# Reshaping a Nanobody Interface with a GAF Domain-Containing Protein

The target is a GAF domain-containing protein from *Paenibacillus*.

Target sequence: MPEIIGIAAEQLHRLRLDTHSDFVAVALPDSDQRIRFHYADGNDNDRYRHMIVRSGRGVAGVAILLDRMSRLEKGHPQFEKLRLECPVMLAEKLYAAVAIPVILPLNGRGVLLTGSRSFRTYTDHETELMLMTTEAISEWFRINEITEKK

Starting nanobody sequence: QVQLQESGGGLVQAGESLRLSCAASGGTFRIIAFGWFRQAPGKEREFVASITRLRGRTYAMDFVKGRFTISRDNSKNTLYLQMNSLKPEDTAVYYCAALKFLSFNWDESDVAYWGQGTQVTVSS

This is the structural model for those sequences.
Amino acid sequence: MPEIIGIAAEQLHRLRLDTHSDFVAVALPDSDQRIRFHYADGNDNDRYRHMIVRSGRGVAGVAILLDRMSRLEKGHPQFEKLRLECPVMLAEKLYAAVAIPVILPLNGRGVLLTGSRSFRTYTDHETELMLMTTEAISEWFRINEITEKK
Amino acid sequence: QVQLQESGGGLVQAGESLRLSCAASGGTFRIIAFGWFRQAPGKEREFVASITRLRGRTYAMDFVKGRFTISRDNSKNTLYLQMNSLKPEDTAVYYCAALKFLSFNWDESDVAYWGQGTQVTVSS
């Protein structure tokens, strides 16, 4: 487990720098099947650790519900509602975010959230790197599942 | 231990196409992606394109986007780089790589295994 934490932290840090983001975090299902934030980079506080992603609520919950990328940026018809429904965006003072589901073993789902403390629009290149990062995270969990059965 | 062997390099004229292959063998423990890098004479090795191991999601740098396509054939354990509309500035040794991390700012610690390289020369 310490190894996966270090690997996840390094990959999130690279994504944050490459996308010029202020915050990156990964939420994962726990043993009670609640999706909680476990890893973050660029966070100003540790409040993310107590936050749950609820399907359909906020940018992260919408990504889970629809099983695809969800974006929240200035001009979105439901900007205020979706931001208020996403506690991590409030706690980290984010005004732009992209949430992408992370595919996990046994049909599990997590979410990768990338965000900025300023209004902005992410480019196609930046969102493509976010998508690739979700696959890297999925592969790391698949590899660790194999390693743990020894 | 992963072994990577490139092939398909050669001399071509500007505007032509070339397809590089990379045969992979051995264990792929801790590998999340494969990629192509290139090194022109007198320059640092630079990232060209990558493909994720799990679902085959691809990314290519802007200087080759629209011209180069990375792909793979799982039945043959082979990675490909289709290079179209080649230019003299594409002249380089091309390397296949097995990746531990994804980044736009690569360093040698991000790459677990390198191939031997294959020369591509594009004449004007």
């Amino acid at each position: 487990m310490p190894e996966i934490i270090g690997i996840a932290a390094e990959q999130l840090h690279r994504l944050r720098l490459d996308t010029h983001s202020d915050f990156v975090a990964v939420a994962l299902p726990d043993s009670d099947q609640r999706i909680r934030f476990h890893y973050a980079d660029g966070n100003d506080n540790d409040r993310y650790r107590h936050m749950i992603v609820r399907s359909g609520r906020g940018v992260a919950g919408v990504a889970i519900l629809l099983d695809r990328m969800s974006r929240l940026e200035k001009g979105h018809p439901q900007f205020e509602k979706l931001r208020l429904e996403c506690p991590v965006m409030l706690a980290e003072k984010l005004y732009a975010a992209v949430a992408i589901p992370v595919i996990l073993p046994l049909n599990g789902r997590g979410v990768l959230l990338t965000g900025s403390r300023s209004f902005r629009t992410y480019t196609d290149h930046e969102t493509e790197l976010m998508l690739m990062t979700t696959e890297a995270i999925s592969e790391w969990f698949r590899i660790n599942e194999i390693t743990e059965k020894k | 231990q992963v072994q990577l062997q490139e092939s398909g390099g050669g001399l071509v004229q500007a505007g032509e196409s070339l397809r590089l292959s990379c045969a992979a063998s051995g264990g792929t423990f801790r590998i999340i992606a494969f990629g192509w890098f290139r090194q022109a004479p007198g320059k640092e090795r630079e990232f060209v394109a990558s493909i994720t191991r799990l679902r085959g999601r691809t990314y290519a740098m802007d200087f080759v986007k629209g011209r180069f396509t990375i792909s793979r054939d799982n039945s043959k354990n082979t990675l490909y780089l289709q290079m179209n509309s080649l230019k003299p500035e594409d002249t380089a040794v091309y390397y296949c790589a097995a990746l531990k991390f994804l980044s736009f700012n690569w360093d040698e610690s991000d790459v677990a295994y390198w191939g031997q390289g294959t020369q591509v020369t594009v004449s004007s």

All structures and effects on binding described here are computed, so they are best read as plausible predictions rather than measurements.

## CDR1 and CDR2

The first trial, R30S/R53G, is disfavored by the calculation relative to the starting design, which remains the incumbent, or best design so far. Binder Arg30 originally forms a salt bridge with target Glu3 and rests against Trp140, while binder Arg53 pairs with target Glu139. The variant cannot be placed reliably on the target. Losing these charge pairs may be responsible, but the two replacements cannot be judged separately.

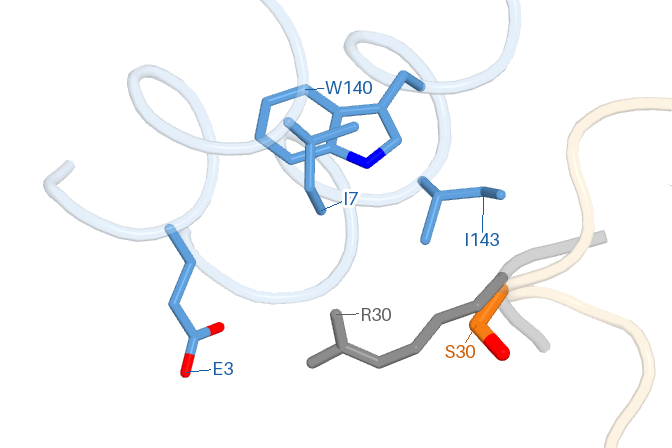
R30S is shown near target Glu3, Trp140 and Ile143, with the old side chain gray, the new one orange and target residues blue. Each close-up shows one of several predicted models, with close polar atoms joined by dashes; a bond that most other predictions lack is treated as absent in the text.

The calculation strongly disfavors the next trial, T52E/Y59L. In the incumbent, Thr52 touches target Met132 and hydrogen-bonds to Glu135, and binder Tyr59 lies across target His125, Glu128 and Met132. No dependable pose emerges for the variant. A new carboxylate could repel Glu135, and leucine may cover less of the helix than tyrosine does.

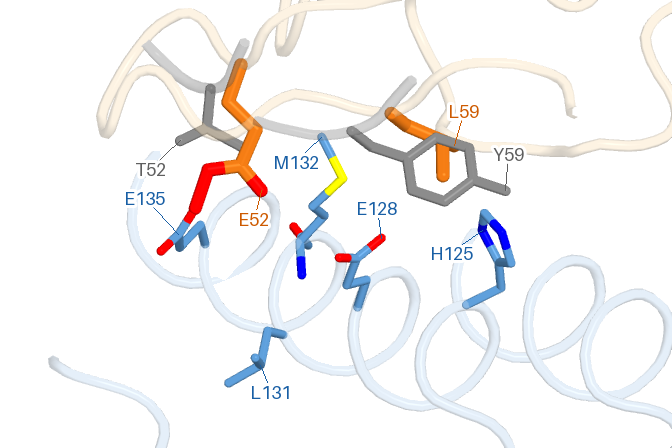
T52E/Y59L is shown with target His125, Glu128, Met132 and Glu135.

R30G alone leaves the assessment essentially unchanged, and the incumbent stays. Glycine gives up the contacts with target Glu3 and Trp140 and only grazes Ile143. The Arg30 salt bridge therefore seems dispensable, as exposed charge pairs often are. This casts suspicion on R53G in the first trial, although serine at position 30 is untested by itself.

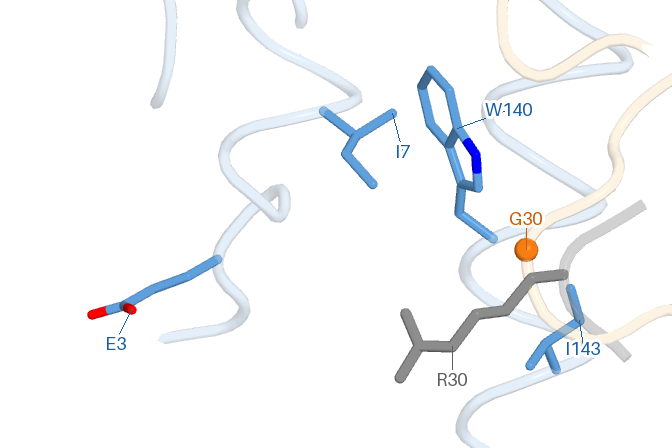
R30G is shown with target Glu3, Ile7, Trp140 and Ile143.

## CDR3 and the helices it faces

F104A is disfavored by the calculation. Binder Phe104 leans against target Asp18 and Leu129, and its backbone hydrogen-bonds to Asp18. Alanine could in principle keep that bond, but the variant's placement is uncertain. In this background, the large side chain may help to seat the loop.

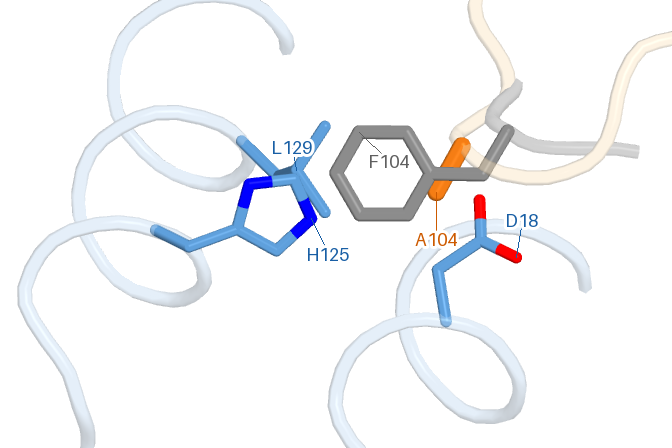
F104A is shown with target Asp18, His125 and Leu129.

Another replacement at this position, F104E, is also disfavored. Glutamate reaches target His125 and Leu129, but the backbone bond to Asp18 disappears, perhaps because the two acids repel. The effect spreads to CDR2: binder Thr52 and Arg55 lose hydrogen bonds to target Glu135, while the backbone of binder Leu54 gains one to target Glu139.

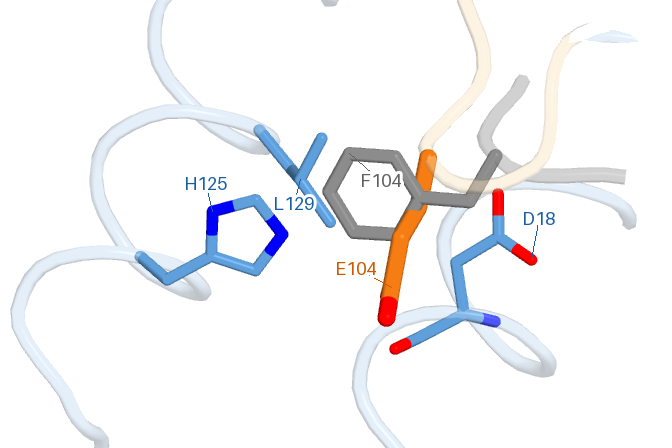
F104E is shown with target Asp18, His125 and Leu129.

The calculation is indifferent to L102I/F104L, so the pair is not carried forward. Like the leucine it replaces, binder Ile102 contacts target Met132 and makes a backbone hydrogen bond to Gln11. Binder Leu104 preserves the bond to target Asp18 and fits against His125 and Leu129. An aromatic ring is apparently unnecessary at position 104, at least alongside Ile102.

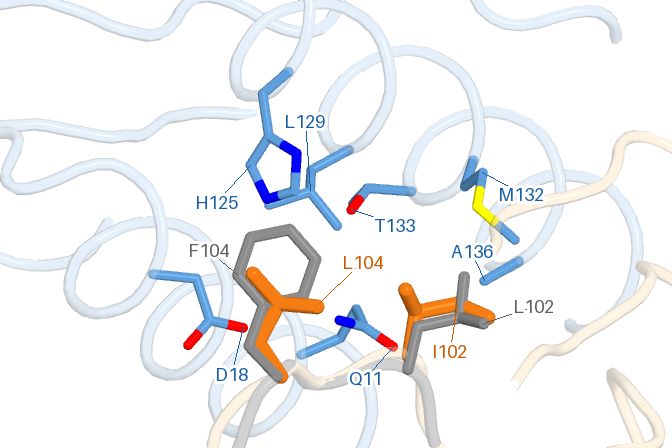
L102I/F104L is shown with target Gln11, Asp18, His125, Leu129 and Met132.

S103E is heavily disfavored. Binder Ser103 sits against target Arg14 and hydrogen-bonds to Asp18. Although glutamate might seem a good partner for the arginine, the variant has no trustworthy pose. A likely explanation is that a small hydrogen-bond donor has given way to a longer, negative side chain right beside Asp18.

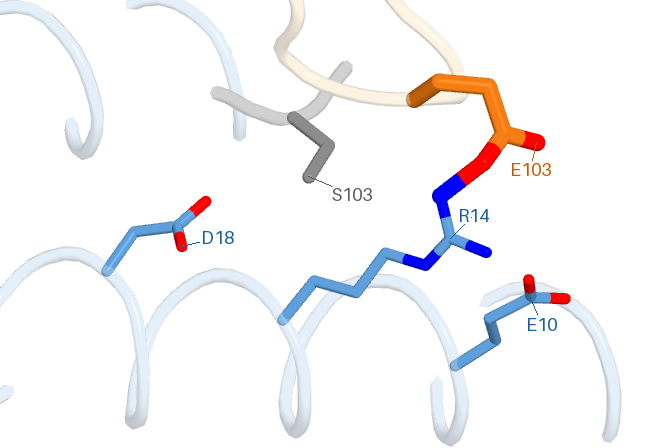
S103E is shown with target Glu10, Arg14 and Asp18.

The neighboring replacement, L102R, is likewise disfavored by a wide margin. Binder Leu102 lies against target Met132 while its backbone engages Gln11. With arginine, the prediction settles on no clear arrangement, plausibly because this partly nonpolar site cannot accommodate a long, charged side chain.

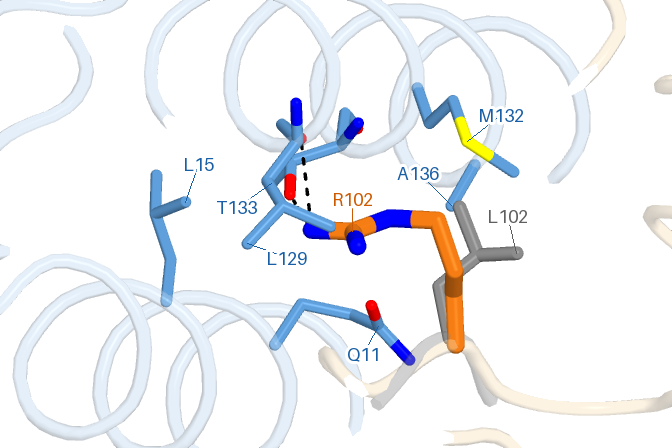
L102R is shown with target Gln11, Leu15, Leu129, Met132 and Ala136.

## Across the binding loops

R30W/K100H, spanning CDR1 and CDR3, is strongly disfavored. Both original residues approach target Trp140, Arg30 closely and Lys100 only marginally, and the variant's contacts cannot be assigned with confidence. Since glycine is tolerated at position 30, losing the arginine is an unlikely explanation by itself. The bulk of tryptophan, a disturbance of CDR3 by histidine, or both could be responsible.

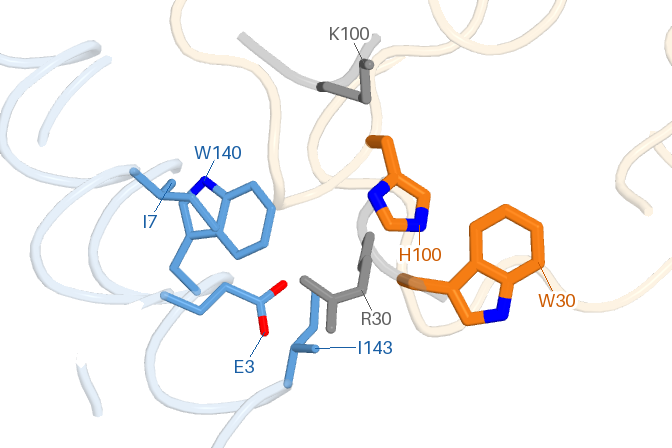
R30W/K100H is laid onto the earlier design's pose, near target Glu3, Ile7, Trp140 and Ile143.

R53K/L102I is strongly favored by the calculation and becomes the incumbent. Binder Lys53 retains the salt bridge to target Glu139 and remains near the like-charged Arg142. Binder Ile102 keeps its contacts with target Gln11 and Met132 and adds Leu129, while binder Leu54 loses touch with target Ser138. Such modest changes do not explain so large a gain. Branched isoleucine may fit the site better, but its earlier pairing with F104L is neutral, and neither replacement here is tested alone.

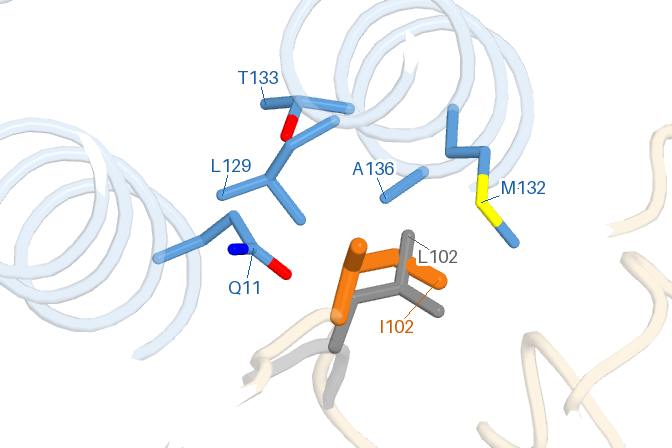
L102I is shown with target Gln11, Leu129 and Met132.

Against this new incumbent, S103T/D110N is disfavored. Binder Thr103 maintains the hydrogen bond to target Asp18 and also touches Arg14. At binder position 110, the salt bridge to target Arg14 becomes a hydrogen bond from a neutral amide. The lost charge is a reasonable suspect, though threonine's extra methyl group may contribute.

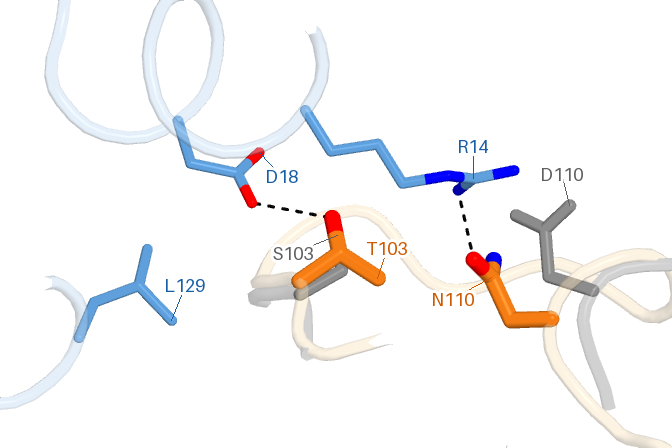
S103T/D110N is shown with target Arg14, Asp18 and Leu129.

The calculation favors R57Y/F104A, and both replacements pass into the incumbent. Binder Tyr57 gives up arginine's salt bridge to target Glu135 but lies along Leu131, Met132 and Glu135, a largely nonpolar surface that may suit a ring. Binder Ala104 keeps the backbone bond to target Asp18 and the contact with Leu129, although binder Asn105 loses its own bond to Asp18. F104A alone is disfavored in the starting design, so Tyr57 may outweigh its cost, or the inherited Lys53 and Ile102 may make alanine acceptable.

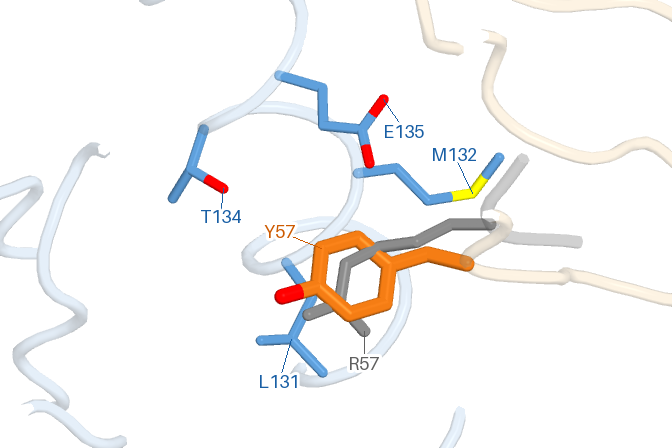
R57Y is shown with target Leu131, Met132, Thr134 and Glu135.

D110G is disfavored and is not kept. The salt bridge to target Arg14 vanishes, glycine makes no lasting contact, and the binder shifts. Its Ile32 moves from target Trp140 toward Met132 and Glu135, while its Tyr57 leaves Met132. This single replacement supports the inference that Asp110 helps to hold the binder's orientation.

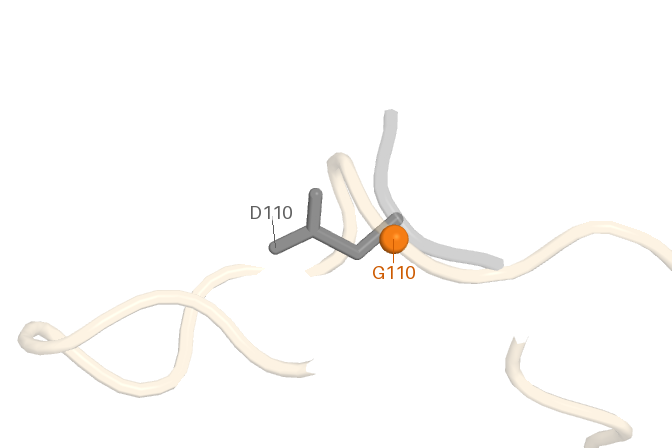
D110G is shown with the old binder laid onto the new pose and no target residue near enough to draw.

## Along the target's C-terminal helix

S50R/K53I is sharply disfavored. Binder Arg50, like the serine before it, only brushes target Met132, and binder Ile53 offers no stable contact in place of the salt bridge to target Glu139. Binder Thr52 and Tyr57 also disengage from Met132. Both the lost charge pair and crowding at position 50 could contribute.

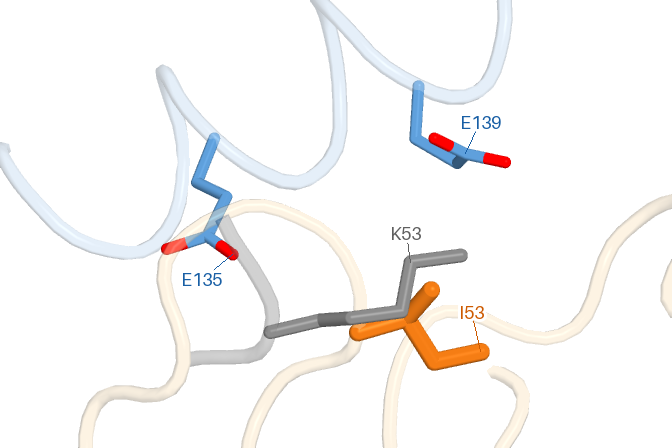
K53I is shown with target Glu135 and Glu139.

L54K is favored by the calculation and joins the incumbent. Binder Lys54 preserves the backbone hydrogen bond to target Glu135 and adds a salt bridge to Glu139. Binder Lys53 also gains a backbone bond to Glu135, while Tyr57 loses its contact there. The added attraction to this acidic patch appears to outweigh the nearness of target Arg142.

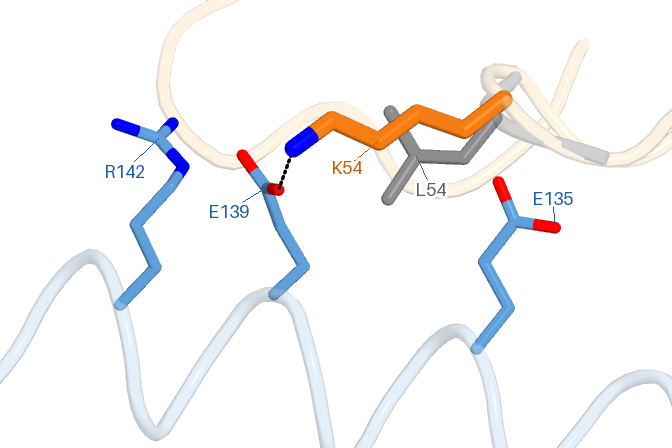
L54K is shown with target Glu135, Glu139 and Arg142.

F29A is neither favored nor disfavored, and the incumbent keeps its phenylalanine. Binder Phe29 rests on target Ile143, whereas alanine makes no persistent contact; binder Phe101 also loses contact with target Gln11. As with Arg30, this part of CDR1 seems to add little to predicted binding.

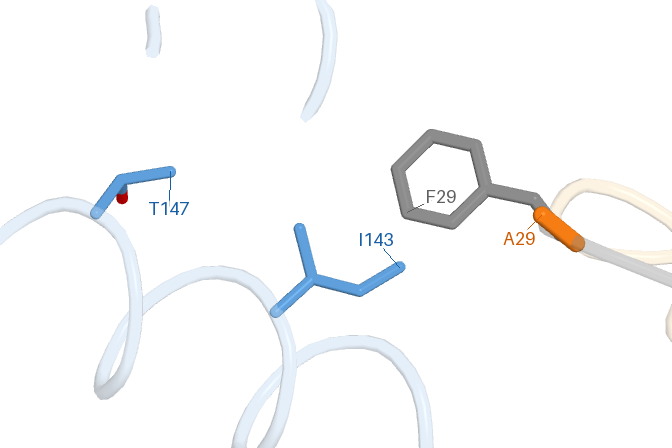
F29A is shown with target Ile143 and Thr147.

The calculation strongly disfavors S50L. Serine and leucine both merely skim target Met132, so direct contacts do not explain the result. Elsewhere, binder Lys53 loses its backbone bond to target Glu135 and binder Tyr59 leaves target Leu129, although binder Arg30 regains its salt bridge to target Glu3. Extra bulk at position 50 may distort CDR2, an inference that also fits the trial containing S50R.

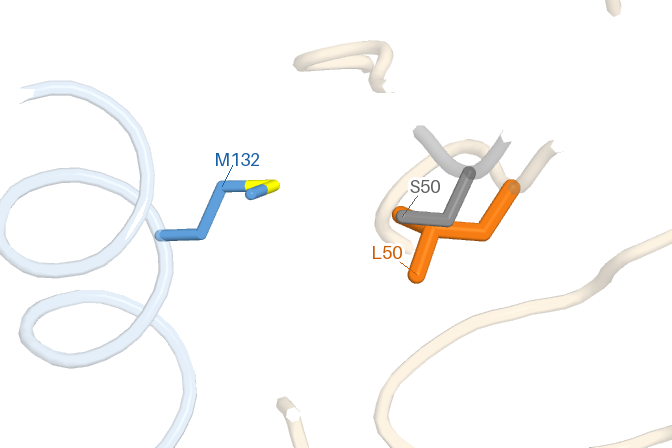
S50L is shown with target Met132.

## The whole interface

The best design overall is the incumbent established by L54K. It carries R53K/L54K/R57Y/L102I/F104A and is strongly favored over the starting nanobody.

Final sequence: QVQLQESGGGLVQAGESLRLSCAASGGTFRIIAFGWFRQAPGKEREFVASITKKRGYTYAMDFVKGRFTISRDNSKNTLYLQMNSLKPEDTAVYYCAALKFISANWDESDVAYWGQGTQVTVSS

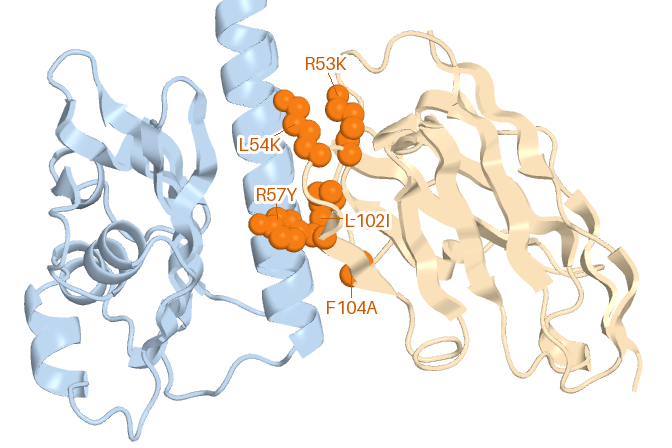
The final complex is shown with the target pale blue, the binder pale orange and side chains that differ from the start as orange spheres.

The predictions favor a binder that meets the target's acidic patch at Glu135 and Glu139 with positive charge and hydrogen bonds. Lysines at binder positions 53 and 54 supply both, supported by Thr52 and the backbone of Arg55. The adjacent nonpolar surface of target Leu129, Leu131 and Met132 suits tyrosines at binder positions 57 and 59 and an aliphatic residue at 102, although Lys53, Tyr57 and Ile102 are favored only as parts of paired replacements.

In CDR3, the predictions favor an acid at 110 opposite target Arg14, a small hydroxyl-bearing residue at 103, and a nonpolar residue at 104 whose backbone can bond to target Asp18. The acceptable size at 104 seems to depend on the surrounding sequence. Binder Ile32 and Phe101 provide further packing, both reaching target Trp140, and framework Asp62 and Lys65 meet target His125 and Glu128, but no trial tests these four. The side chains at binder positions 29 and 30 can each be trimmed with little predicted effect.

The predictions argue against bulk at binder position 50, arginine at 102, glutamate at 103 or 104, and loss of the acid at 110. Less certainly, because the evidence comes from paired replacements, they also argue against an acid at 52 and loss of the positive charge at 53.